The target is the UPF0102 protein EI427_09145 from Flammeovirga.

Target sequence: MRSINTTAQKRFGTNGENIASKYLIDKGYTLLKRNYKYSYNEIDIICKKDRFLVFVEVKTRSSNDFGFPENHVSKKQINNITNAAIHYMETNNNSNYLVRYDIISITYTSNTIDIKHIEDAFY

Starting antibody Fv, with heavy (HC) and light (LC) chains each numbered sequentially: VH: QVQLVQSGAEVKKPGASVKVSCKASGYTSDTYTINWMRQAPGQGLEWMGWIFSFGNETKYADKFQGRVTFTLDTSISTAYMELSRLRSDDTAVYYCARGLGSSRFGAYWGQGTLVTVSS VL: DVVMTQSPLSLPVTLGQPASISCRSSQSVVNVFGNNRLHWYLQKPGQSPQLLIYKAILRFSGVPDRFSGSGSGTDFTLKISRVEAEDVGVYYCMQDLQGILTFGQGTKLEIK

Computed backbone of the complex, before any changes:
């Protein structure tokens, strides 16, 4: 059987960020920004909880995809996210928070949605 | 609330293998890291590696690369550590530990499993 | 690889007095987000290690506020403001930068 086509992947990606936002709110996070962009860098969700300012990348995939999205975070992606995070913190005066980078992986199976929240993804 | 219960003590001869189990309960996340450590009698803690539940990604300490294997059975919330080609200096208490959420540093520790390797 | 060096290795303390344990890493344990990847554990006699402090300064749930962590980069300190009998054991610092974990040698705290 063939995987979900490109059109379905775009719809999963758009719905994925909405699903991740609701998940984070339900878990007690305060959402601060979505789709934050600085220069060529973008962060899907910026939120906070307790003493943490959390920069979140949302990854979506179907059950037919090989591999897991978080296994492919490149040095360039890390640098891009870090640059955008620093700019956000300087612009919004959030220096009193401890910074955390999270990944929310959303997997669409035939009739279900599976959410994996990977806290503290960069060590 | 989170508990890790390890399998019982084992006595092995040099050259054999041992497989230690670590069963978790009381947690609500299905993304987690299990670290394995050991402690020889009268010695400090030594990290052996970790396994991450998402994708079964593993990291082995260089000292154990090629001799140790980590596996997960998520259906019964159990992690396994298998150490092969045992030597007398593998005699130690072996610990599993789970982080906060998916974090790599251990927050909840098992009770330890004594493995004795003697001829 | 990162080497973690604790001092002192043996720490006799009078009950009720403060105690301080130092941990030094051979290189910075700060990640790209500015987190100090440094954690403190206590192993009480006959018990498994237990987490006290994570990311240098954060107290783990249920840990008394007489325990505090400080430092950054390569130099870290665990302080106990007033030592109690239940604090006896071996204290370890540990770093997890880049997903490779290394422990200090341990500091044995005893009531003298």
């Amino acid at each position: 059987m063939r995987s979900i086509n490109t059109t379905a992947q775009k719809r999963f990606g758009t719905n994925g960020e909405n699903i991740a936002s609701k998940y984070l709110i339900d878990k007690g996070y305060t959402l601060l920004k979505r789709n934050y962009k600085y220069s060529y860098n973008e962060i899907d969700i910026i939120c906070k909880k307790d003493r943490f300012l959390v920069f979140v990348e949302v990854k979506t995939r179907s059950s037919n995809d090989f591999g897991f999205p978080e296994n492919h975070v490149s040095k360039k992606q890390i640098n891009n996210i870090t640059n955008a995070a620093i700019h956000y913190m300087e612009t919004n005066n959030n220096s009193n928070y401890l910074v955390r980078y999270d990944i929310i992986s959303i997997t669409y199976t035939s009739n279900t949605i599976d959410i994996k929240h990977i806290e503290d993804a960069f060590y | 609330q989170v508990q890790l219960v390890q399998s019982g003590a084992e006595v092995k001869k040099p050259g054999a293998s041992v497989k230690v189990s670590c069963k978790a309960s009381g947690y609500t996340s299905d993304t987690y890291t299990i670290n394995w450590m050991r402690q020889a009698p009268g010695q400090g803690l030594e990290w052996m590696g970790w396994i991450f539940s998402f994708g079964n990604e593993t990291k082995y300490a260089d000292k154990f690369q090629g001799r140790v294997t980590f596996t997960l059975d998520t259906s019964i919330s159990t992690a396994y550590m298998e150490l092969s080609r045992l030597r007398s200096d593998d005699t130690a208490v072996y610990y599993c530990a789970r982080g906060l959420g998916s974090s790599r540093f251990g927050a909840y520790w098992g009770q330890g499993t004594l493995v004795t390797v003697s001829s | 690889d990162v080497v973690m060096t604790q001092s002192p290795l043996s720490l006799p303390v009078t009950l009720g007095q403060p105690a301080s344990i130092s941990c030094r890493s051979s290189q910075s344990v700060v990640n790209v987000f500015g987190n100090n990847r440094l954690h403190w554990y206590l192993q009480k006699p006959g018990q498994s290690p237990q987490l006290l402090i994570y990311k240098a300064i954060l107290r783990f749930s249920g840990v008394p506020d007489r325990f505090s962590g400080s430092g950054s980069g390569t130099d870290f300190t665990l302080k106990i403001s007033r030592v109690e009998a239940e604090d006896v054991g071996v204290y370890y610092c540990m770093q997890d930068l880049q997903g490779i974990l290394t422990f200090g040698q341990g500091t044995k705290l005893e009531i003298k």

All structures and changes in binding described here are computed predictions, unconfirmed by measurement.

## Trial 1: HC D30G

Does HC D30G improve affinity for the target? No, predicted affinity drops. HC Asp30, in CDR-H1, forms a salt bridge with target Lys116, despite lying near the like charge of target Asp114. Glycine cannot make that bridge, a plausible cost, though the variant cannot be placed reliably.

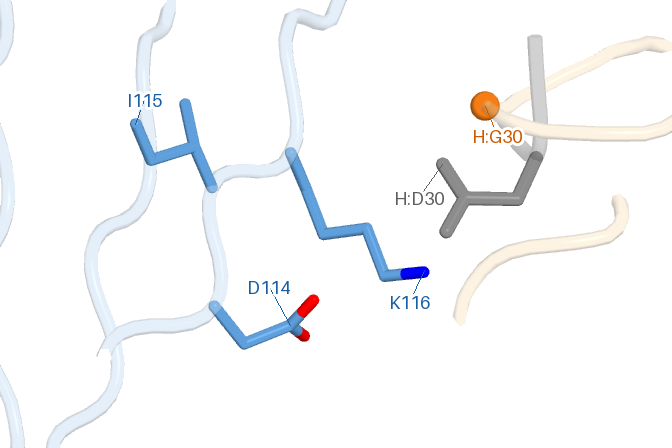
HC D30G near target Asp114 and Lys116, with the old side chain gray, the new one orange and target residues blue. The close-ups each come from a single predicted structure, whose polar contacts are dashed; the discussion ignores those that don't recur across predictions.

## Trial 2: HC D30L and F52M

If the running best acquires HC D30L and F52M, which way does binding move? Downward, the prediction says. Leucine has no charge to offer target Lys116, and flexible methionine replaces a CDR-H2 ring resting on target Ile118. No dependable structure emerges, and neither mutation can be blamed alone.

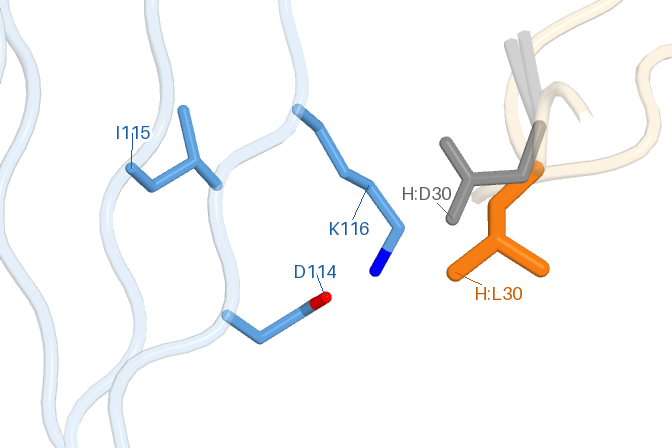
HC D30L beside target Asp114, Ile115 and Lys116.

## Trial 3: HC G55F and F105Y

Should HC G55F and F105Y go into the design? Yes, they are predicted to boost binding, and both carry forward. HC Gly55 in CDR-H2 only grazes target Phe68, whereas phenylalanine lies against target Arg61. HC position 105 just brushes target Asp120 with either ring. Elsewhere, HC Thr31 gains contact with target Ile118, and LC Lys55 with target Phe52. Fuller packing may explain the gain, but the credit cannot be divided.

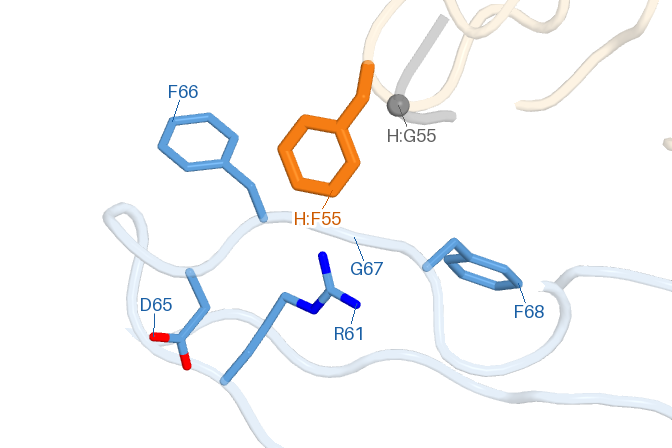
HC G55F with target Arg61 and Phe68.

## Trial 4: LC V32I

Would one expect LC V32I to bind less well than the running best? No, comparable binding is predicted, and valine stays. Both side chains at this CDR-L1 position only skim target Thr82 and Phe122, so the extra carbon seems to add little.

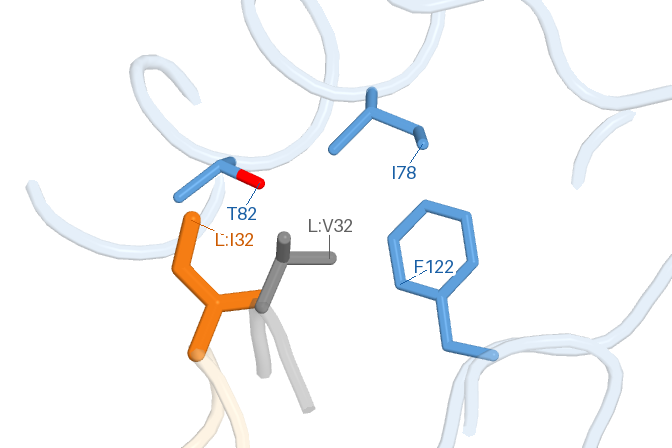
LC V32I near target Ile78, Thr82 and Phe122.

## Trial 5: HC R104L and LC Q98G

Do HC R104L and LC Q98G leave the target more firmly bound? Yes, more firmly in the model, and both join the running best. In CDR-H3, leucine rests against target Tyr123 as arginine does. In CDR-L3, the hydrogen bond to that tyrosine runs between backbones, so glycine retains it. Leucine may supply the packing without the cost of partly burying a charge, though this trial does not separate the mutations.

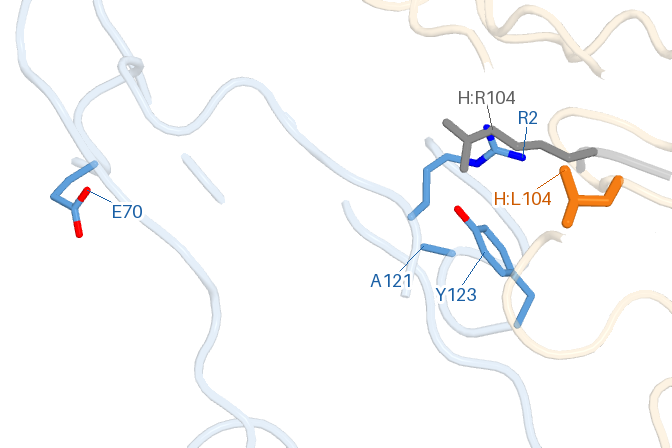
HC R104L with target Arg2, Glu70 and Tyr123.

## Trial 6: HC T31N

Could HC T31N strengthen binding? No, it is predicted to reduce it. In the running best, HC Thr31 lightly touches target Lys116 and His117. Asparagine presses against target Lys116 and Ile118, but HC Ser103 loses its hydrogen bond to target Asp120. That loss may outweigh the closer local contact.

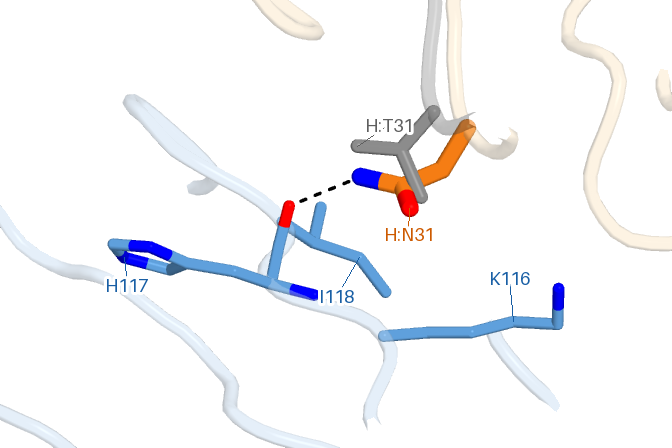
HC T31N beside target Lys116, His117 and Ile118.

## Trial 7: HC F55S

Can you tell whether HC F55S improves affinity? Predicted affinity holds steady, so phenylalanine remains. The ring leans on target Arg61, while serine meets target Pro69 instead. An aromatic side chain therefore appears unnecessary here.

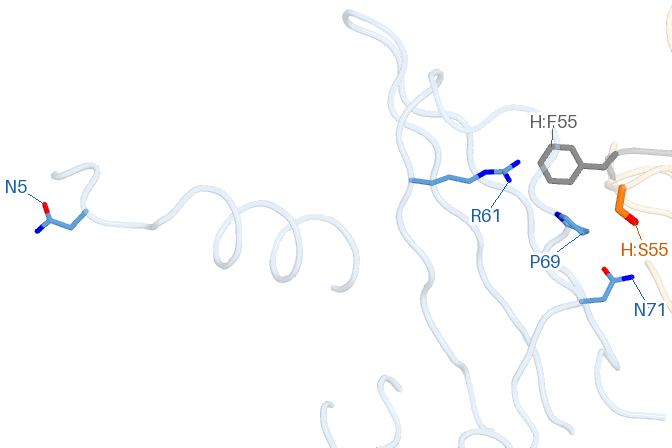
HC F55S with target Arg61 and Pro69.

## Trial 8: HC T31Y

Suppose the running best acquires HC T31Y: where does binding go? Sharply downward, by prediction. Threonine sits at the edge of contact with target Lys116 and His117, and a bulky tyrosine may not fit beside that strand. Crowding is only an inference, since the variant yields no trustworthy pose.

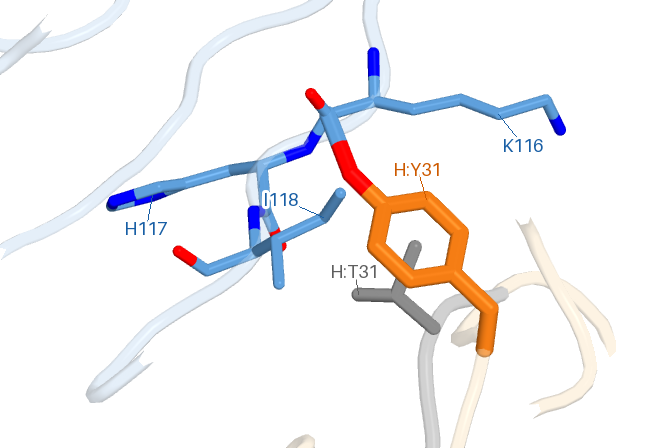
HC T31Y near target Lys116, His117 and Ile118.

## Trial 9: LC F33Y

Is LC F33Y worth adopting? It is optional: computed binding is about the same, and phenylalanine stays. This CDR-L1 ring nestles among target Thr82, Ala85, Val99, Tyr101 and Phe122. Tyrosine adds a hydrogen bond to target Thr82 but gives up contact with Ala85, apparently an even trade on this largely hydrophobic patch.

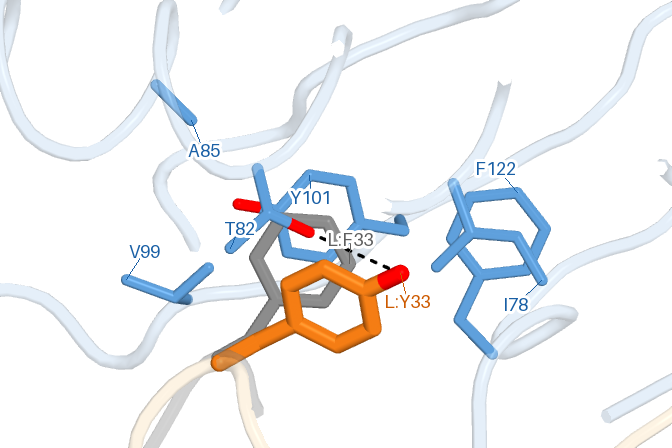
LC F33Y among target Thr82, Ala85, Val99, Tyr101 and Phe122.

## Trial 10: LC N35D

Would you anticipate weaker binding from LC N35D? No, better binding is predicted, and this becomes the running best. Asparagine in CDR-L1 hydrogen-bonds to the backbone of target Val99. Aspartate loses that bond and sits near target Asp120, a like charge. HC Ser103 does gain packing against target Asp120, but the contacts do not readily explain the improvement.

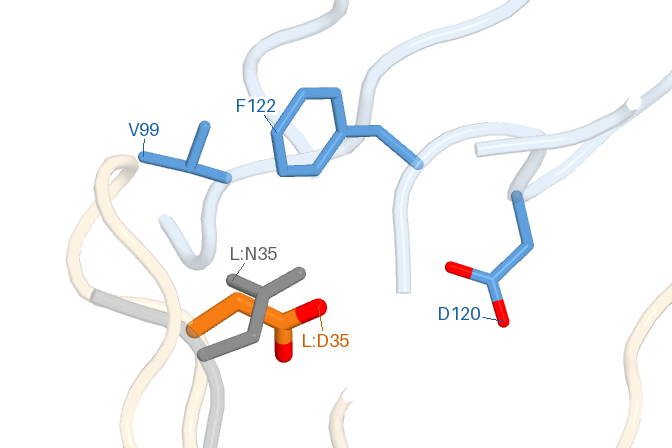
LC N35D with target Val99, Asp120 and Phe122.

## Trial 11: LC N31M and K55M

Is the target held more firmly with LC N31M and K55M? No, less firmly in the model. LC Met31 still meets target Phe122 but lacks asparagine's hydrogen bond to its backbone. In CDR-L2, LC Lys55 lies against target Phe52 and forms a salt bridge with Asp120, whereas methionine merely grazes target Phe52 and Leu98.

LC Phe33 also loses target Tyr101, although LC Asp35 escapes target Asp120 and engages Leu98 and Val99. The lost polar bonds may matter most, but neither mutation is tested alone.

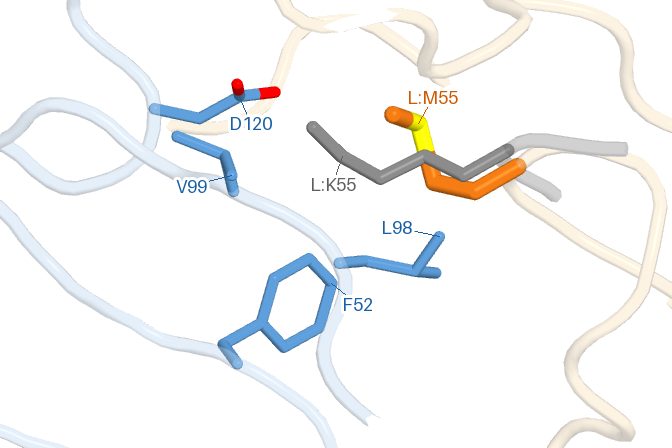
LC K55M near target Phe52, Leu98 and Asp120.

## Trial 12: HC L104R

Could HC L104R boost binding? No, restoring arginine lowers predicted binding. Both residues rest on target Tyr123, and arginine even adds a hydrogen bond to it, while HC Phe52 and Glu57 gain contacts with target Asn71. These additions do not explain the drop, though stripping water from arginine's charge might. This single reversal supports a contribution from leucine in trial 5.

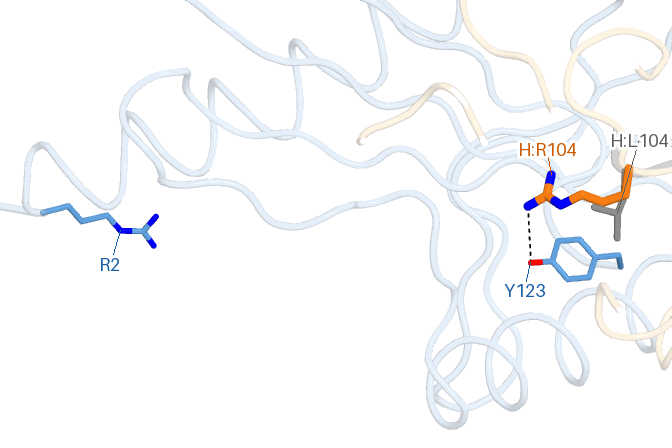
HC L104R with target Arg2 and Tyr123.

## Trial 13: HC T31Y and LC D35K

Does pairing HC T31Y with LC D35K improve affinity? No, predicted affinity falls steeply. In the running best, HC Thr31 now lies against target Lys116 and hydrogen-bonds to the backbone of His117. Lysine at LC position 35 might in principle attract target Asp120, but there is no reliable pose to inspect. HC T31Y alone is already very costly in trial 8, so lysine's own effect remains unknown.

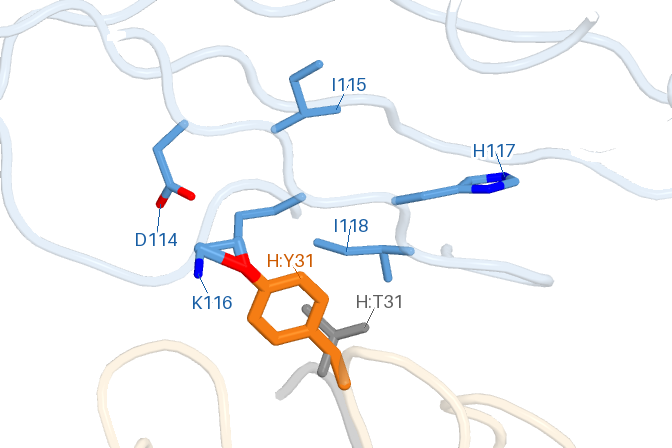
HC T31Y beside target Asp114 through Ile118.

## Trial 14: HC T31D and L104Y

With HC T31D and L104Y, which way would binding move? Far downward, according to the calculation. Neither new residue keeps a stable contact, forfeiting threonine's hold on target Lys116 and His117 and leucine's on target Tyr123. HC Asp30 loses its salt bridge to target Lys116, and LC Asn31 its hydrogen bond to target Phe122. HC Phe55 picks up target His72, Ile103 and Ile118, suggesting that the pair shifts the whole binder.

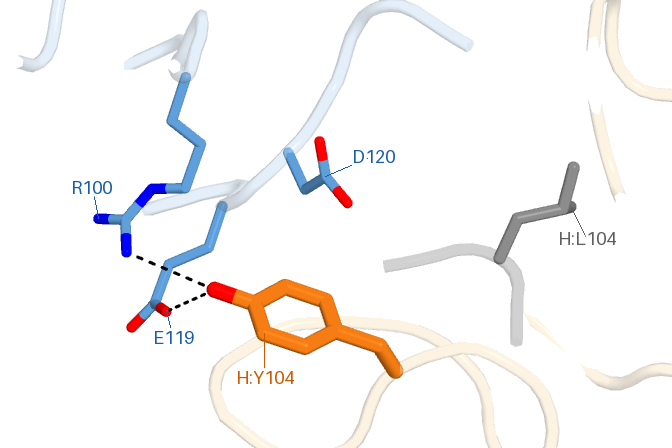
HC L104Y with target Arg100, Glu119 and Asp120, the old binder laid onto the new pose.

## Trial 15: HC S102E

Should HC S102E be included? No, it severely undermines predicted binding. This small CDR-H3 serine tucks against target Ile118 and hydrogen-bonds to the backbone of Glu119. Glutamate may be too long, or be repelled by target Glu119 and Asp120, but the variant's placement is too uncertain to tell.

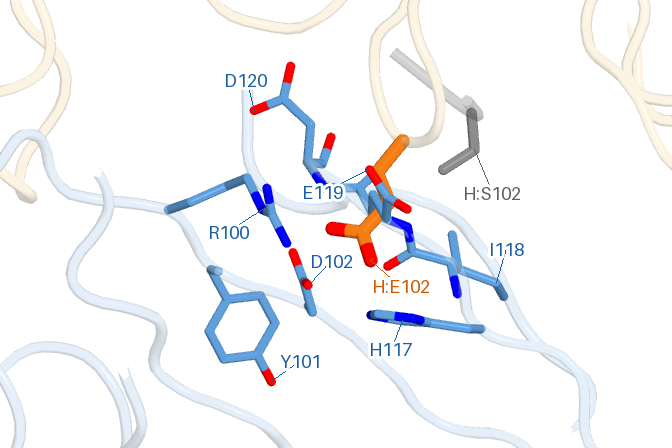
HC S102E near target Ile118, Glu119 and Asp120, the variant laid onto the earlier design's pose.

## Trial 16: HC F55G and LC D35N

Would one expect HC F55G with LC D35N to bind less well? Yes, weaker binding is predicted. Glycine gives up the ring's contacts with target Arg61 and Pro69, while asparagine regains its hydrogen bond to the backbone of target Val99. HC Phe54 trades target Ile118 for Phe68, and LC Asn31 loses packing against target Phe122. The decline agrees with trials 3 and 10, though each reversal's share is unknown.

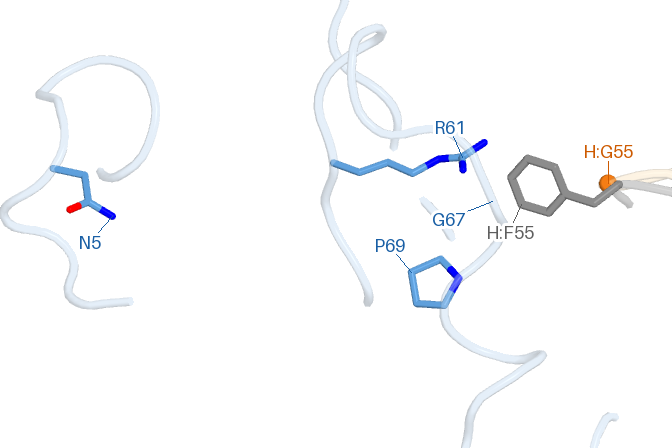
HC F55G with target Arg61, Gly67 and Pro69.

## What this target wants

The overall best is the design from trial 10, carrying HC G55F, R104L and F105Y with LC N35D and Q98G. It is predicted to bind far better than the start, with moderate confidence in its modelled interface.

Final sequence: VH: QVQLVQSGAEVKKPGASVKVSCKASGYTSDTYTINWMRQAPGQGLEWMGWIFSFFNETKYADKFQGRVTFTLDTSISTAYMELSRLRSDDTAVYYCARGLGSSLYGAYWGQGTLVTVSS VL: DVVMTQSPLSLPVTLGQPASISCRSSQSVVNVFGDNRLHWYLQKPGQSPQLLIYKAILRFSGVPDRFSGSGSGTDFTLKISRVEAEDVGVYYCMQDLGGILTFGQGTKLEIK

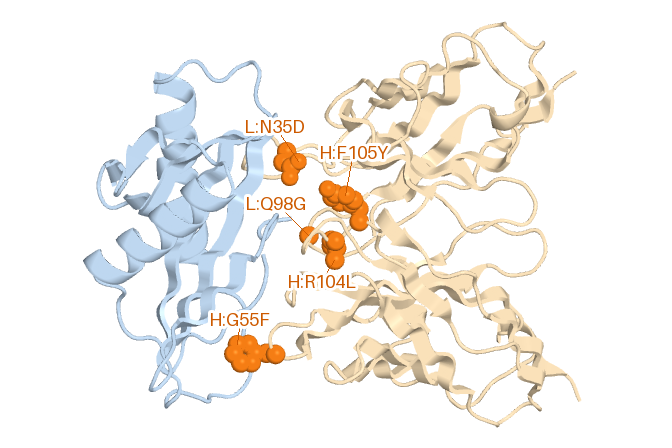
The whole final complex, with the target pale blue, the binder pale orange and side chains that differ from the start as orange spheres.

Along target Lys116 to Glu119, the predictions favor compact polar residues: HC Asp30 for a salt bridge, and HC Thr31 and Ser102 for hydrogen bonds to the backbone. The rings of HC Phe52 and Phe54 cover target Ile118. Target Asp120 pairs with positive LC Arg37 and Lys55 and hydrogen-bonds to HC Ser103, yet nearby LC position 35 favors aspartate over asparagine, for unclear reasons.

Around target Phe122, the models favor a ring at LC position 33 and keeping the hydrogen bond from LC Asn31. At target Tyr123, HC Leu104 fares better than arginine, and LC Gly98 suffices for the backbone bond. HC position 55 accepts phenylalanine or serine, and LC position 32 valine or isoleucine.

The predictions argue against enlarging HC Thr31, placing glutamate at HC position 102, or exchanging salt-bridging residues for uncharged ones. They also caution that an added hydrogen bond need not make a better design.